Editing an antibody Fv against a clostridial 4Fe-4S ferredoxin-type protein

The target, a 4Fe-4S ferredoxin-type domain-containing protein from Clostridia: MVIIDNNYCKGCFLCMHYCPKKIIDKSTNINGKGYAVPYIANPEECSNCKTCELICPELAITVEEGDN

The starting Fv: VH: QVQLVQSGAEVKKPGASVKVSCKASGYNLYDYFIHWVRQAPGQGLEWMGTIIIYADYINYAQKFQGRVSMTRDTSTSTVYMELSSLRYEDTAVYYCAREDGLDFYSSKKPSIVGLSYWGQGTLVTVSS VL: QSVLTQPASVSGSPGQSITISCTGTSSDVGGFYYVSWYQQHPGKAPKLMIYEESNRASGVSSRFSGSKSGNTASLTISGLQAEDEADYYCFSILGIFQQVFGGGTKLTVL

Predicted complex (target, then binder):
């Protein structure tokens, strides 16, 4: 399961760009700092590769084993 | 046509700074990433960092952290790389390169993870 | 730290096939992804040949193909021609938000 902590996100969308399954999308939500934030559009298609966790410069993303 | 046109060659003394410009045309700079890559004479390509235009966010290569600064001016469609405290080993050709970014206009188009377009390169020579 | 290892040089005769390897030292999940390959002729800027492991860039001959297995990516050039003589670089994400070129491979066509 991919967990995105919107409180840390600064809206760079590197996770969206580098997702190999192209399942991360731009949400309509704005966090408390004024940044647009990502969400997982098709969590069932996630391969648990952890690229989004690795690439996030704010460490806002966690990939938990066994879930999308 | 997508073009990246860089500023001209520079000769600098050790300890100085250099600021190289990269002017983009033929596309909206806002939607793309710009990388800076250098190549010393007879050597391989070396990634220096990436500026994410729409986020005003930068990732610097660890080797250059503290000496490199990347900035942008979207009104002139130009990005800049400044390298300070120059040494002889900083003599190199410096390239800007575009990576496809995000589509902000409501279309979820595929993007390419790769450096699709390159500037012509800027030779920076550090000599006394 | 993480590096991408390429052979320093490879050679082949016209019409033959050759393969250039690119091996990452990081085996962690999330590293060594989005391998791209660049061709550079002397005095010229690099040119994107292959992106995302196996996709040819626009205008690139079908003689160029790419693949990845485990920590090794490969660029294969079939039907070698004289103009293929160049330096070739791989590029990938290694570690936390760090990107790196391989050391480069000089291809000689004999």
């Amino acid at each position: 399961m991919v967990i995105i902590d919107n409180n840390y996100c600064k809206g760079c969308f590197l996770c969206m760009h580098y997702c190999p399954k192209k399942i991360i999308d731009k949400s309509t939500n704005i966090n408390g700092k004024g940044y647009a934030v990502p969400y997982i559009a098709n969590p069932e298609e996630c391969s648990n590769c952890k690229t989004c966790e690795l690439i996030c410069p704010e460490l806002a993303i966690t990939v938990e084993e066994g879930d999308n | 046509q997508v073009q990246l046109v860089q500023s001209g060659a520079e000769v600098k003394k050790p300890g100085a700074s250099v600021k190289v410009s990269c002017k983009a045309s033929g596309y909206n700079l806002y939607d793309y990433f710009i990388h800076w890559v250098r190549q010393a004479p007879g050597q391989g390509l070396e990634w220096m960092g990436t500026i994410i235009i729409y986020a005003d966010y930068i990732n610097y290569a660890q080797k250059f952290q503290g000496r490199v600064s990347m900035t942008r001016d979207t009104s002139t469609s130009t990005v800049y790389m400044e390298l300070s405290s120059l040494r002889y080993e900083d003599t190199a050709v410096y390239y800007c390169a575009r990576e496809d970014g995000l589509d902000f206009y409501s279309s979820k188009k595929p993007s390419i993870v790769g450096l699709s377009y390159w500037g012509q390169g800027t030779l920076v020579t550090v000599s006394s | 730290q993480s590096v991408l290892t390429q052979p320093a040089s490879v050679s082949g005769s016209p019409g033959q096939s050759i393969t250039i390897s690119c091996t990452g030292t990081s085996s962690d999940v999330g590293g060594f992804y989005y391998v791209s390959w660049y061709q550079q002729h002397p005095g010229k800027a690099p040119k994107l040949m292959i992106y995302e492991e196996s996709n040819r860039a626009s205008g690139v001959s079908s003689r160029f193909s790419g693949s990845k297995s485990g920590n090794t990516a490969s660029l294969t050039i079939s039907g070698l021609q004289a103009e293929d003589e160049a330096d070739y670089y791989c590029f990938s994400i290694l570690g936390i938000f760090q990107q790196v070129f391989g050391g480069g491979t000089k291809l000689t066509v004999l």

The site combined helical residues (including Leu14, Met16, His17, Tyr18, Leu54 and Ile55), loop residues such as Cys12, Phe13, Pro20, Pro57 and Glu58, and a strand carrying Lys26. Binder residues are tagged HC (heavy chain) or LC (light chain), and untagged ones are the target's. Numbering is sequential along each chain. All structures and outcomes were computed, not measured at the bench. The starting Fv, which was the first lead, had no reliably predicted pose.

1. Putting in leucine in place of HC Glu99, serine in place of HC Gly101, tyrosine in place of HC Phe104 and isoleucine in place of HC Ser111 lowered predicted affinity. Neither design docked convincingly, so contacts could not explain this CDR-H3 result.

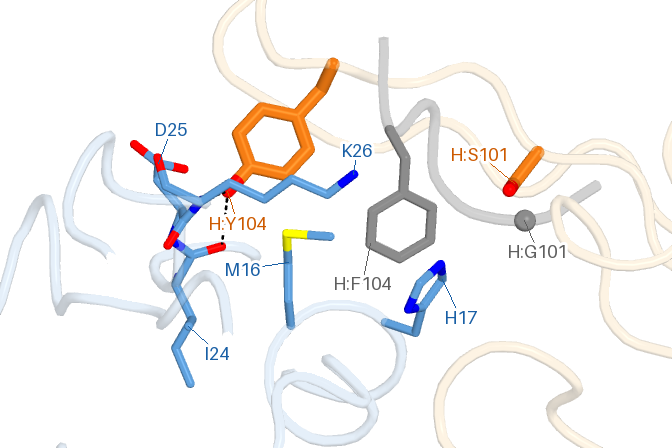
Tyrosine at HC 104 and serine at HC 101 near Met16, His17 and Lys26, with old side chains gray, new ones orange and target residues blue. Dashes in these pictures mark polar contacts in a single prediction; the discussion ignores those that don't recur across predictions.

2. Glutamate in place of HC Tyr57, leucine in place of HC Asp100 and serine in place of HC Val113 were predicted to weaken binding. The pose remained uncertain, as did the cause.

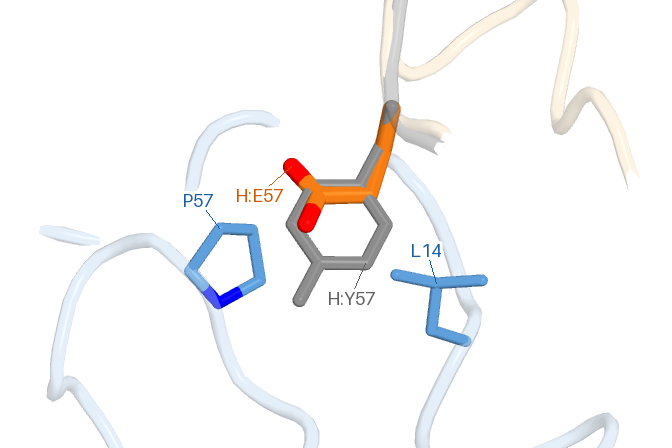
Glutamate in place of HC Tyr57, with Leu14 and Pro57.

3. With valine in place of HC Phe33, serine in place of HC Pro110 and leucine in place of LC Ile96, modelled binding was enhanced. A credible pose emerged, yet HC Val33 only grazed Tyr18 and the other two made no lasting contact. Removing a proline may have let CDR-H3 rearrange, but no edit was tested alone. This became the current lead.

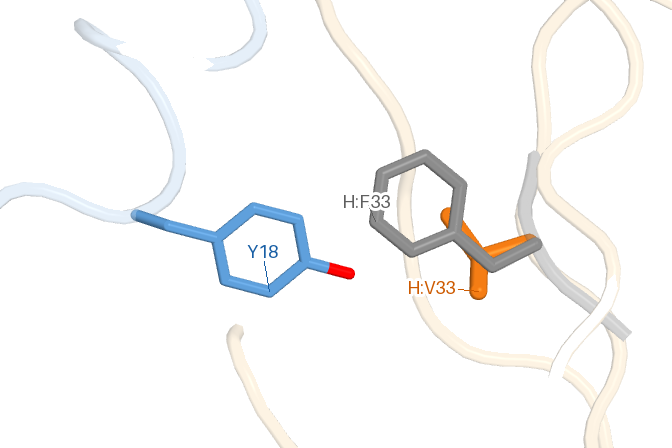
Valine in place of HC Phe33, with Tyr18.

4. Leucine in place of HC Glu99, alanine in place of HC Asp100, methionine in place of LC Gly30 and phenylalanine in place of LC Tyr33 were expected to weaken binding greatly. HC Glu99 had hydrogen-bonded to His17 and Tyr18, and LC Tyr33 had rested on Pro20. A leucine side chain cannot make those bonds, which may partly explain why this variant lost its defined pose.

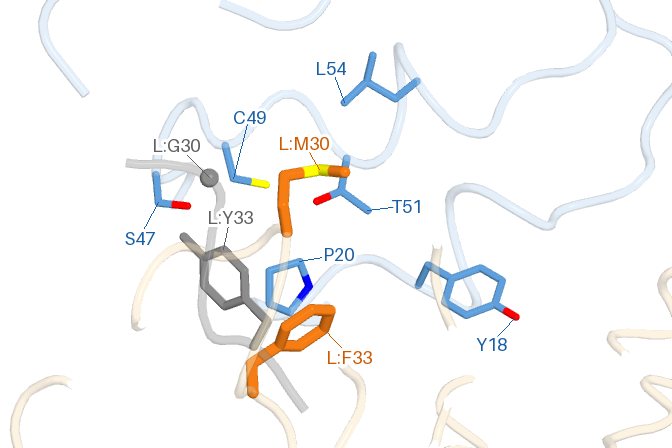
Phenylalanine at LC 33 and methionine at LC 30, with Tyr18, Pro20 and Cys49.

5. By the model's reckoning, the variant with valine in place of HC Leu102, histidine in place of HC Ser111 and isoleucine in place of LC Tyr34 bound about as well as the current lead. LC Ile34 lost the tyrosine's hydrogen bond to the Cys19 backbone, and HC Val102 traded Phe13 and His17 for Met16. HC His111 gained packing against His17 and Lys22, perhaps compensating. The edits were not kept.

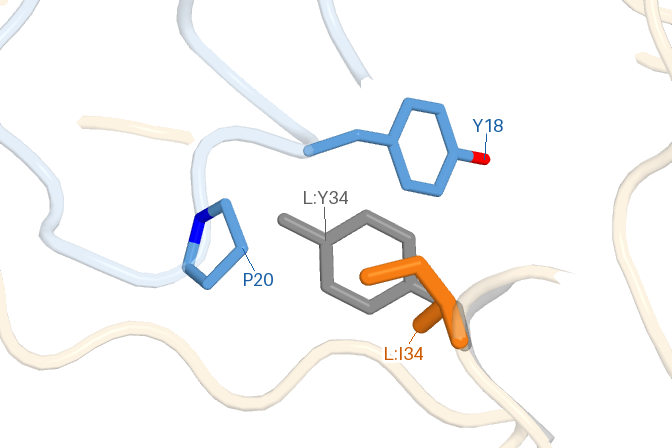
Isoleucine in place of LC Tyr34, with Tyr18 and Pro20.

6. When leucine went in place of HC Tyr57, valine in place of HC Leu102 and aspartate in place of HC Ser106, predicted affinity fell sharply. HC Tyr57 had leaned on Ile55, and now no dependable pose remained. Since the same valine was tolerated in variant 5, the lost ring or the added charge seemed the likelier cause.

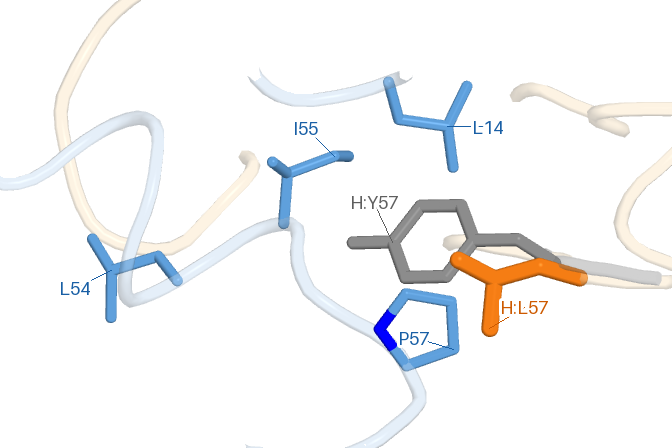
Leucine in place of HC Tyr57, overlaid on the earlier pose, with Leu14, Ile55 and Pro57.

7. Threonine in place of HC Asp100, alanine in place of HC Phe104 and aspartate in place of LC Tyr33 were predicted to weaken binding. The variant lost the ring that brushed Cys12 and Lys26 and the one lying against Pro20, and could not be placed reliably. Reduced nonpolar contact may have contributed.

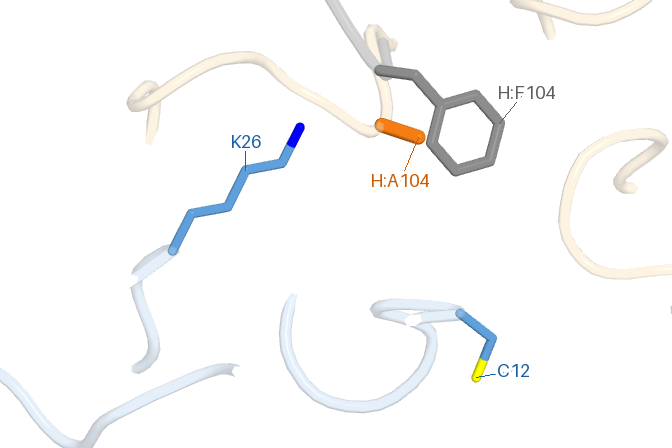
Alanine in place of HC Phe104, with Cys12 and Lys26.

8. After arginine went in place of LC Gly31 and isoleucine in place of LC Gly95, computed binding improved. Neither glycine had engaged the target, and of the replacements only LC Arg31 did, skimming Cys49. The benefit was probably indirect: HC Ile52 now reached His17, HC Tyr57 reached Tyr18 and HC Leu102 reached Met16, although HC Glu99 lost its bond to His17. Both edits were carried forward.

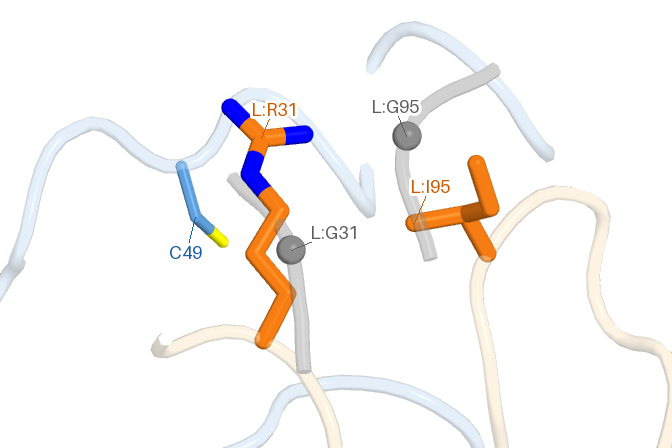
Arginine at LC 31 and isoleucine at LC 95, with Cys49.

9. Tryptophan in place of HC Tyr54, phenylalanine in place of LC Tyr33 and aspartate in place of LC Phe97 were expected to weaken binding. The pose shifted, and the tyrosines' respective hydrogen bonds to His17 and the Tyr18 backbone disappeared. LC Phe97 had nestled among Tyr18, Thr51, Leu54 and Ile55, whereas aspartate sat against Leu14 and Ile55, probably poor company for a charge.

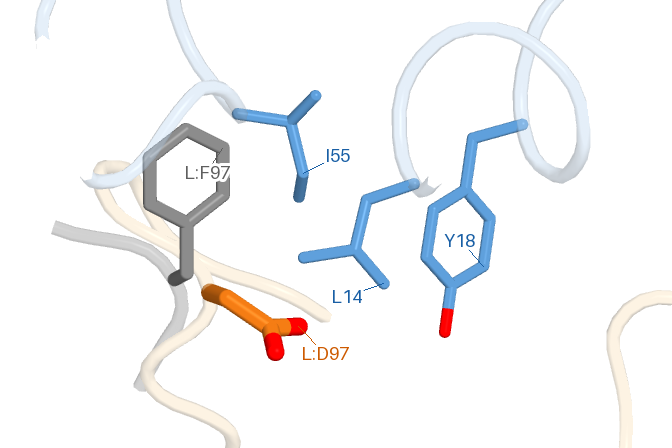
Aspartate in place of LC Phe97, with Leu14, Tyr18 and Ile55.

10. The model judged the variant with phenylalanine in place of HC Leu102 and asparagine in place of HC Ser107 a weaker binder than the current lead. The ring kept Met16 but exchanged Phe13 for His17, while the asparagine scarcely reached Lys26. Hydrogen bonds from HC Ser111 to Lys22 and LC Tyr33 to Tyr18 vanished, suggesting that nearby loops had been disturbed.

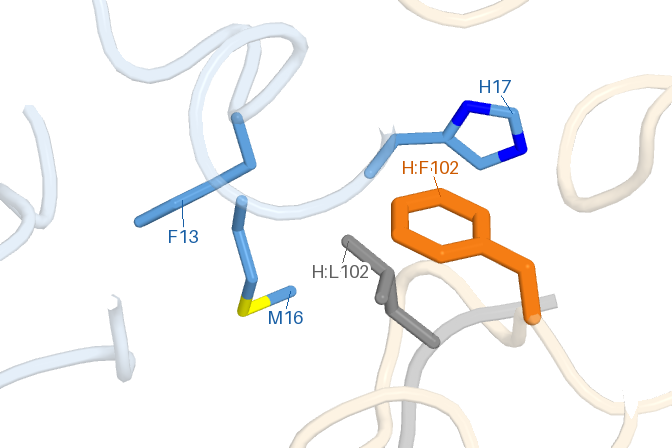
Phenylalanine in place of HC Leu102, with Phe13, Met16 and His17.

11. Putting in glutamine in place of HC Glu99 and isoleucine in place of HC Leu102 lowered predicted affinity. Glutamine hydrogen-bonded to Tyr18, where glutamate had only grazed His17, and isoleucine left Phe13 and Met16 for His17. In the shifted pose, HC Ile52 lost His17 and Tyr18 and HC Ala55 lost Leu14, which may have outweighed the new bonds.

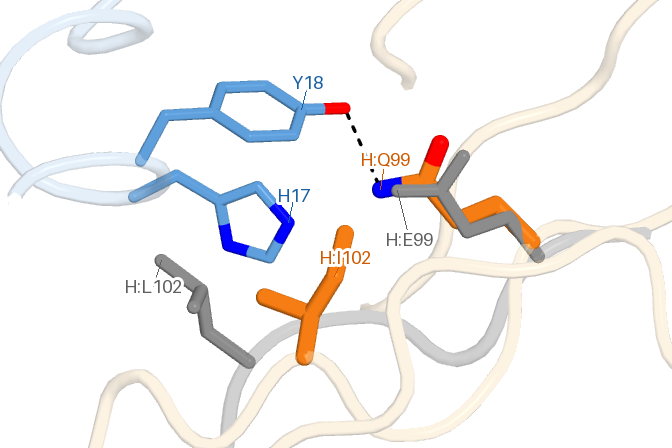
Isoleucine at HC 102 and glutamine at HC 99, with His17 and Tyr18.

12. Arginine in place of HC Tyr57, threonine in place of LC Tyr33 and glycine in place of LC Tyr34 were predicted to weaken binding severely. HC Tyr57 had covered Leu14, Tyr18 and Ile55, while the LC tyrosines had hydrogen-bonded to the backbone of Tyr18 and Cys19. Stripping rings from both chains at once plausibly explained why no clear pose survived.

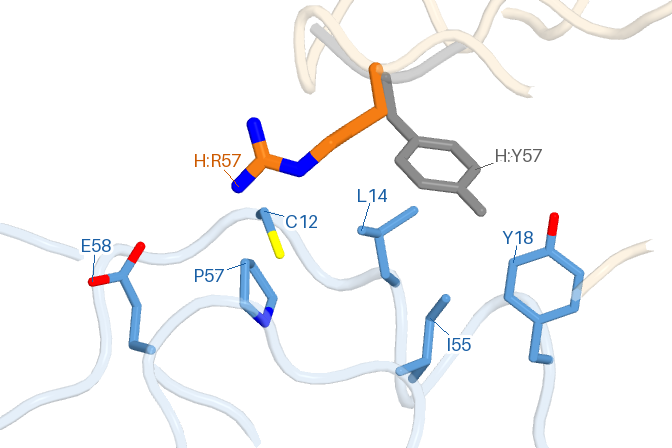
Arginine in place of HC Tyr57, overlaid on the earlier pose, with Leu14, Tyr18 and Ile55.

13. With phenylalanine in place of both HC Tyr57 and LC Tyr34, lysine in place of HC Ile112 and glycine in place of LC Arg31, modelled binding was essentially unaltered. The pose moved, putting HC Phe57 against Leu54 and Ile55. LC Phe34 lost the hydrogen bond to Cys19 but lay along Tyr18, Cys19 and Pro20, so ring packing apparently could make up for the missing hydroxyls. The current lead stayed.

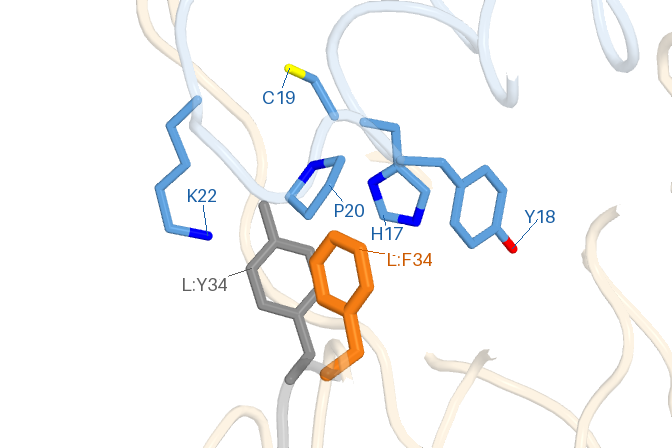
Phenylalanine in place of LC Tyr34, with Tyr18, Cys19 and Pro20.

14. Phenylalanine in place of HC Val33, valine in place of HC Asn59 and serine in place of HC Lys108 were expected to improve binding. Where HC Val33 had met only His17, the restored ring spanned Leu14, His17 and Tyr18. HC Val59 found Pro57, HC Ser108 made no stable contact, and a shift in pose brought HC Tyr57 onto Lys10 and Cys12. Broader nonpolar packing probably helped, and all three edits were kept.

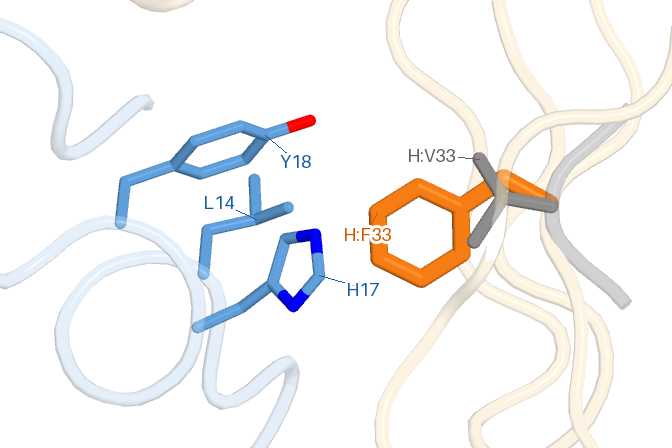
Phenylalanine in place of HC Val33, with Leu14, His17 and Tyr18.

15. By the model's reckoning, threonine in place of HC Phe33, methionine in place of HC Tyr57, tryptophan in place of LC Gly30 and isoleucine in place of LC Phe97 made a far weaker binder than the current lead. The Fv docked differently. HC Thr33 lost touch with the target, HC Met57 lacked the tyrosine's hydrogen bond to Glu58, and LC Ile97 lost a backbone bond to Ile55. New packing by LC Trp30 against Ser47 and Cys49 evidently did not compensate.

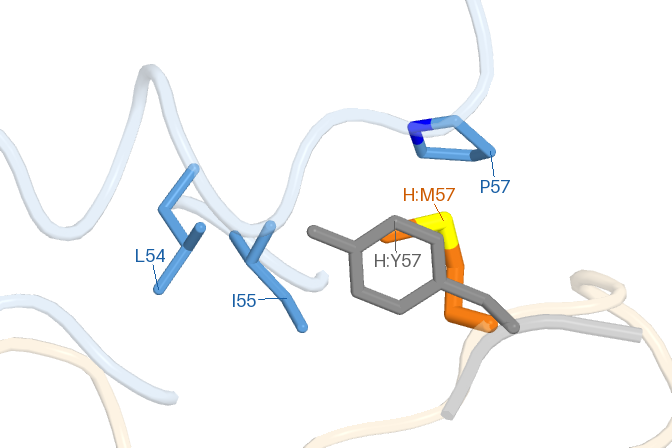
Methionine in place of HC Tyr57, with Leu54, Ile55 and Pro57.

16. When valine went in place of HC Glu99, isoleucine in place of HC Leu102, proline in place of LC Tyr33 and leucine in place of LC Ile93, predicted affinity rose. LC Pro33 settled on Pro20, where the tyrosine had been making only glancing contacts elsewhere, and LC Leu93 added Ile55 to Tyr18. HC Val99 gave up a hydrogen bond to Tyr18 and HC Ile102 retained only His17, but HC Tyr54 gained a bond to His17 and HC Phe104 a backbone bond to Lys26. The gains presumably outweighed the losses, and all four edits stayed.

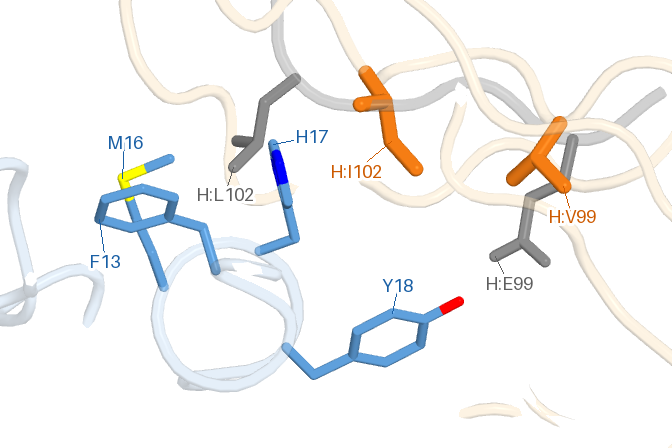
Isoleucine at HC 102 and valine at HC 99, with Phe13, Met16, His17 and Tyr18.

Variant 16 was the best overall, with a confidently modelled interface and far better predicted binding than the start: VH: QVQLVQSGAEVKKPGASVKVSCKASGYNLYDYFIHWVRQAPGQGLEWMGTIIIYADYIVYAQKFQGRVSMTRDTSTSTVYMELSSLRYEDTAVYYCARVDGIDFYSSSKSSIVGLSYWGQGTLVTVSS VL: QSVLTQPASVSGSPGQSITISCTGTSSDVGRFPYVSWYQQHPGKAPKLMIYEESNRASGVSSRFSGSKSGNTASLTISGLQAEDEADYYCFSLLILFQQVFGGGTKLTVL

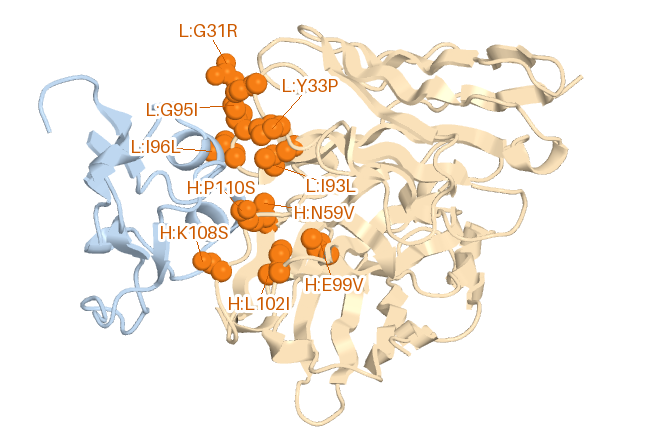
The final complex, with the target pale blue, the binder pale orange and side chains that differ from the start as orange spheres.

The predictions favored aromatic and aliphatic cover over Leu14, His17, Tyr18, Leu54 and Ile55. HC Phe33, LC Phe32 and LC Phe97 supplied rings, supported by HC Ile52, HC Ile102, HC Ile112, LC Leu93 and LC Ile95. Compact nonpolar residues suited the target's prolines, with HC Val59 on Pro57 and LC Pro33 on Pro20, while HC Phe104 covered Phe13 and Lys26.

Tyrosine suited positions that could both pack and hydrogen-bond: HC 54 to Cys12 and His17, HC 57 to Glu58, and LC 34 to Tyr18. Backbone bonds tied LC Leu96 and LC Phe97 to Leu54 and Ile55.

The predictions argued against non-aromatic residues, charged or not, at HC 57 and LC 97. Every such variant fared worse, although each carried other edits too. Preferences at HC 33, HC 99, HC 102 and LC 33 seemed to depend on the pose and the accompanying edits, so those positions are worth retesting whenever the pose moves.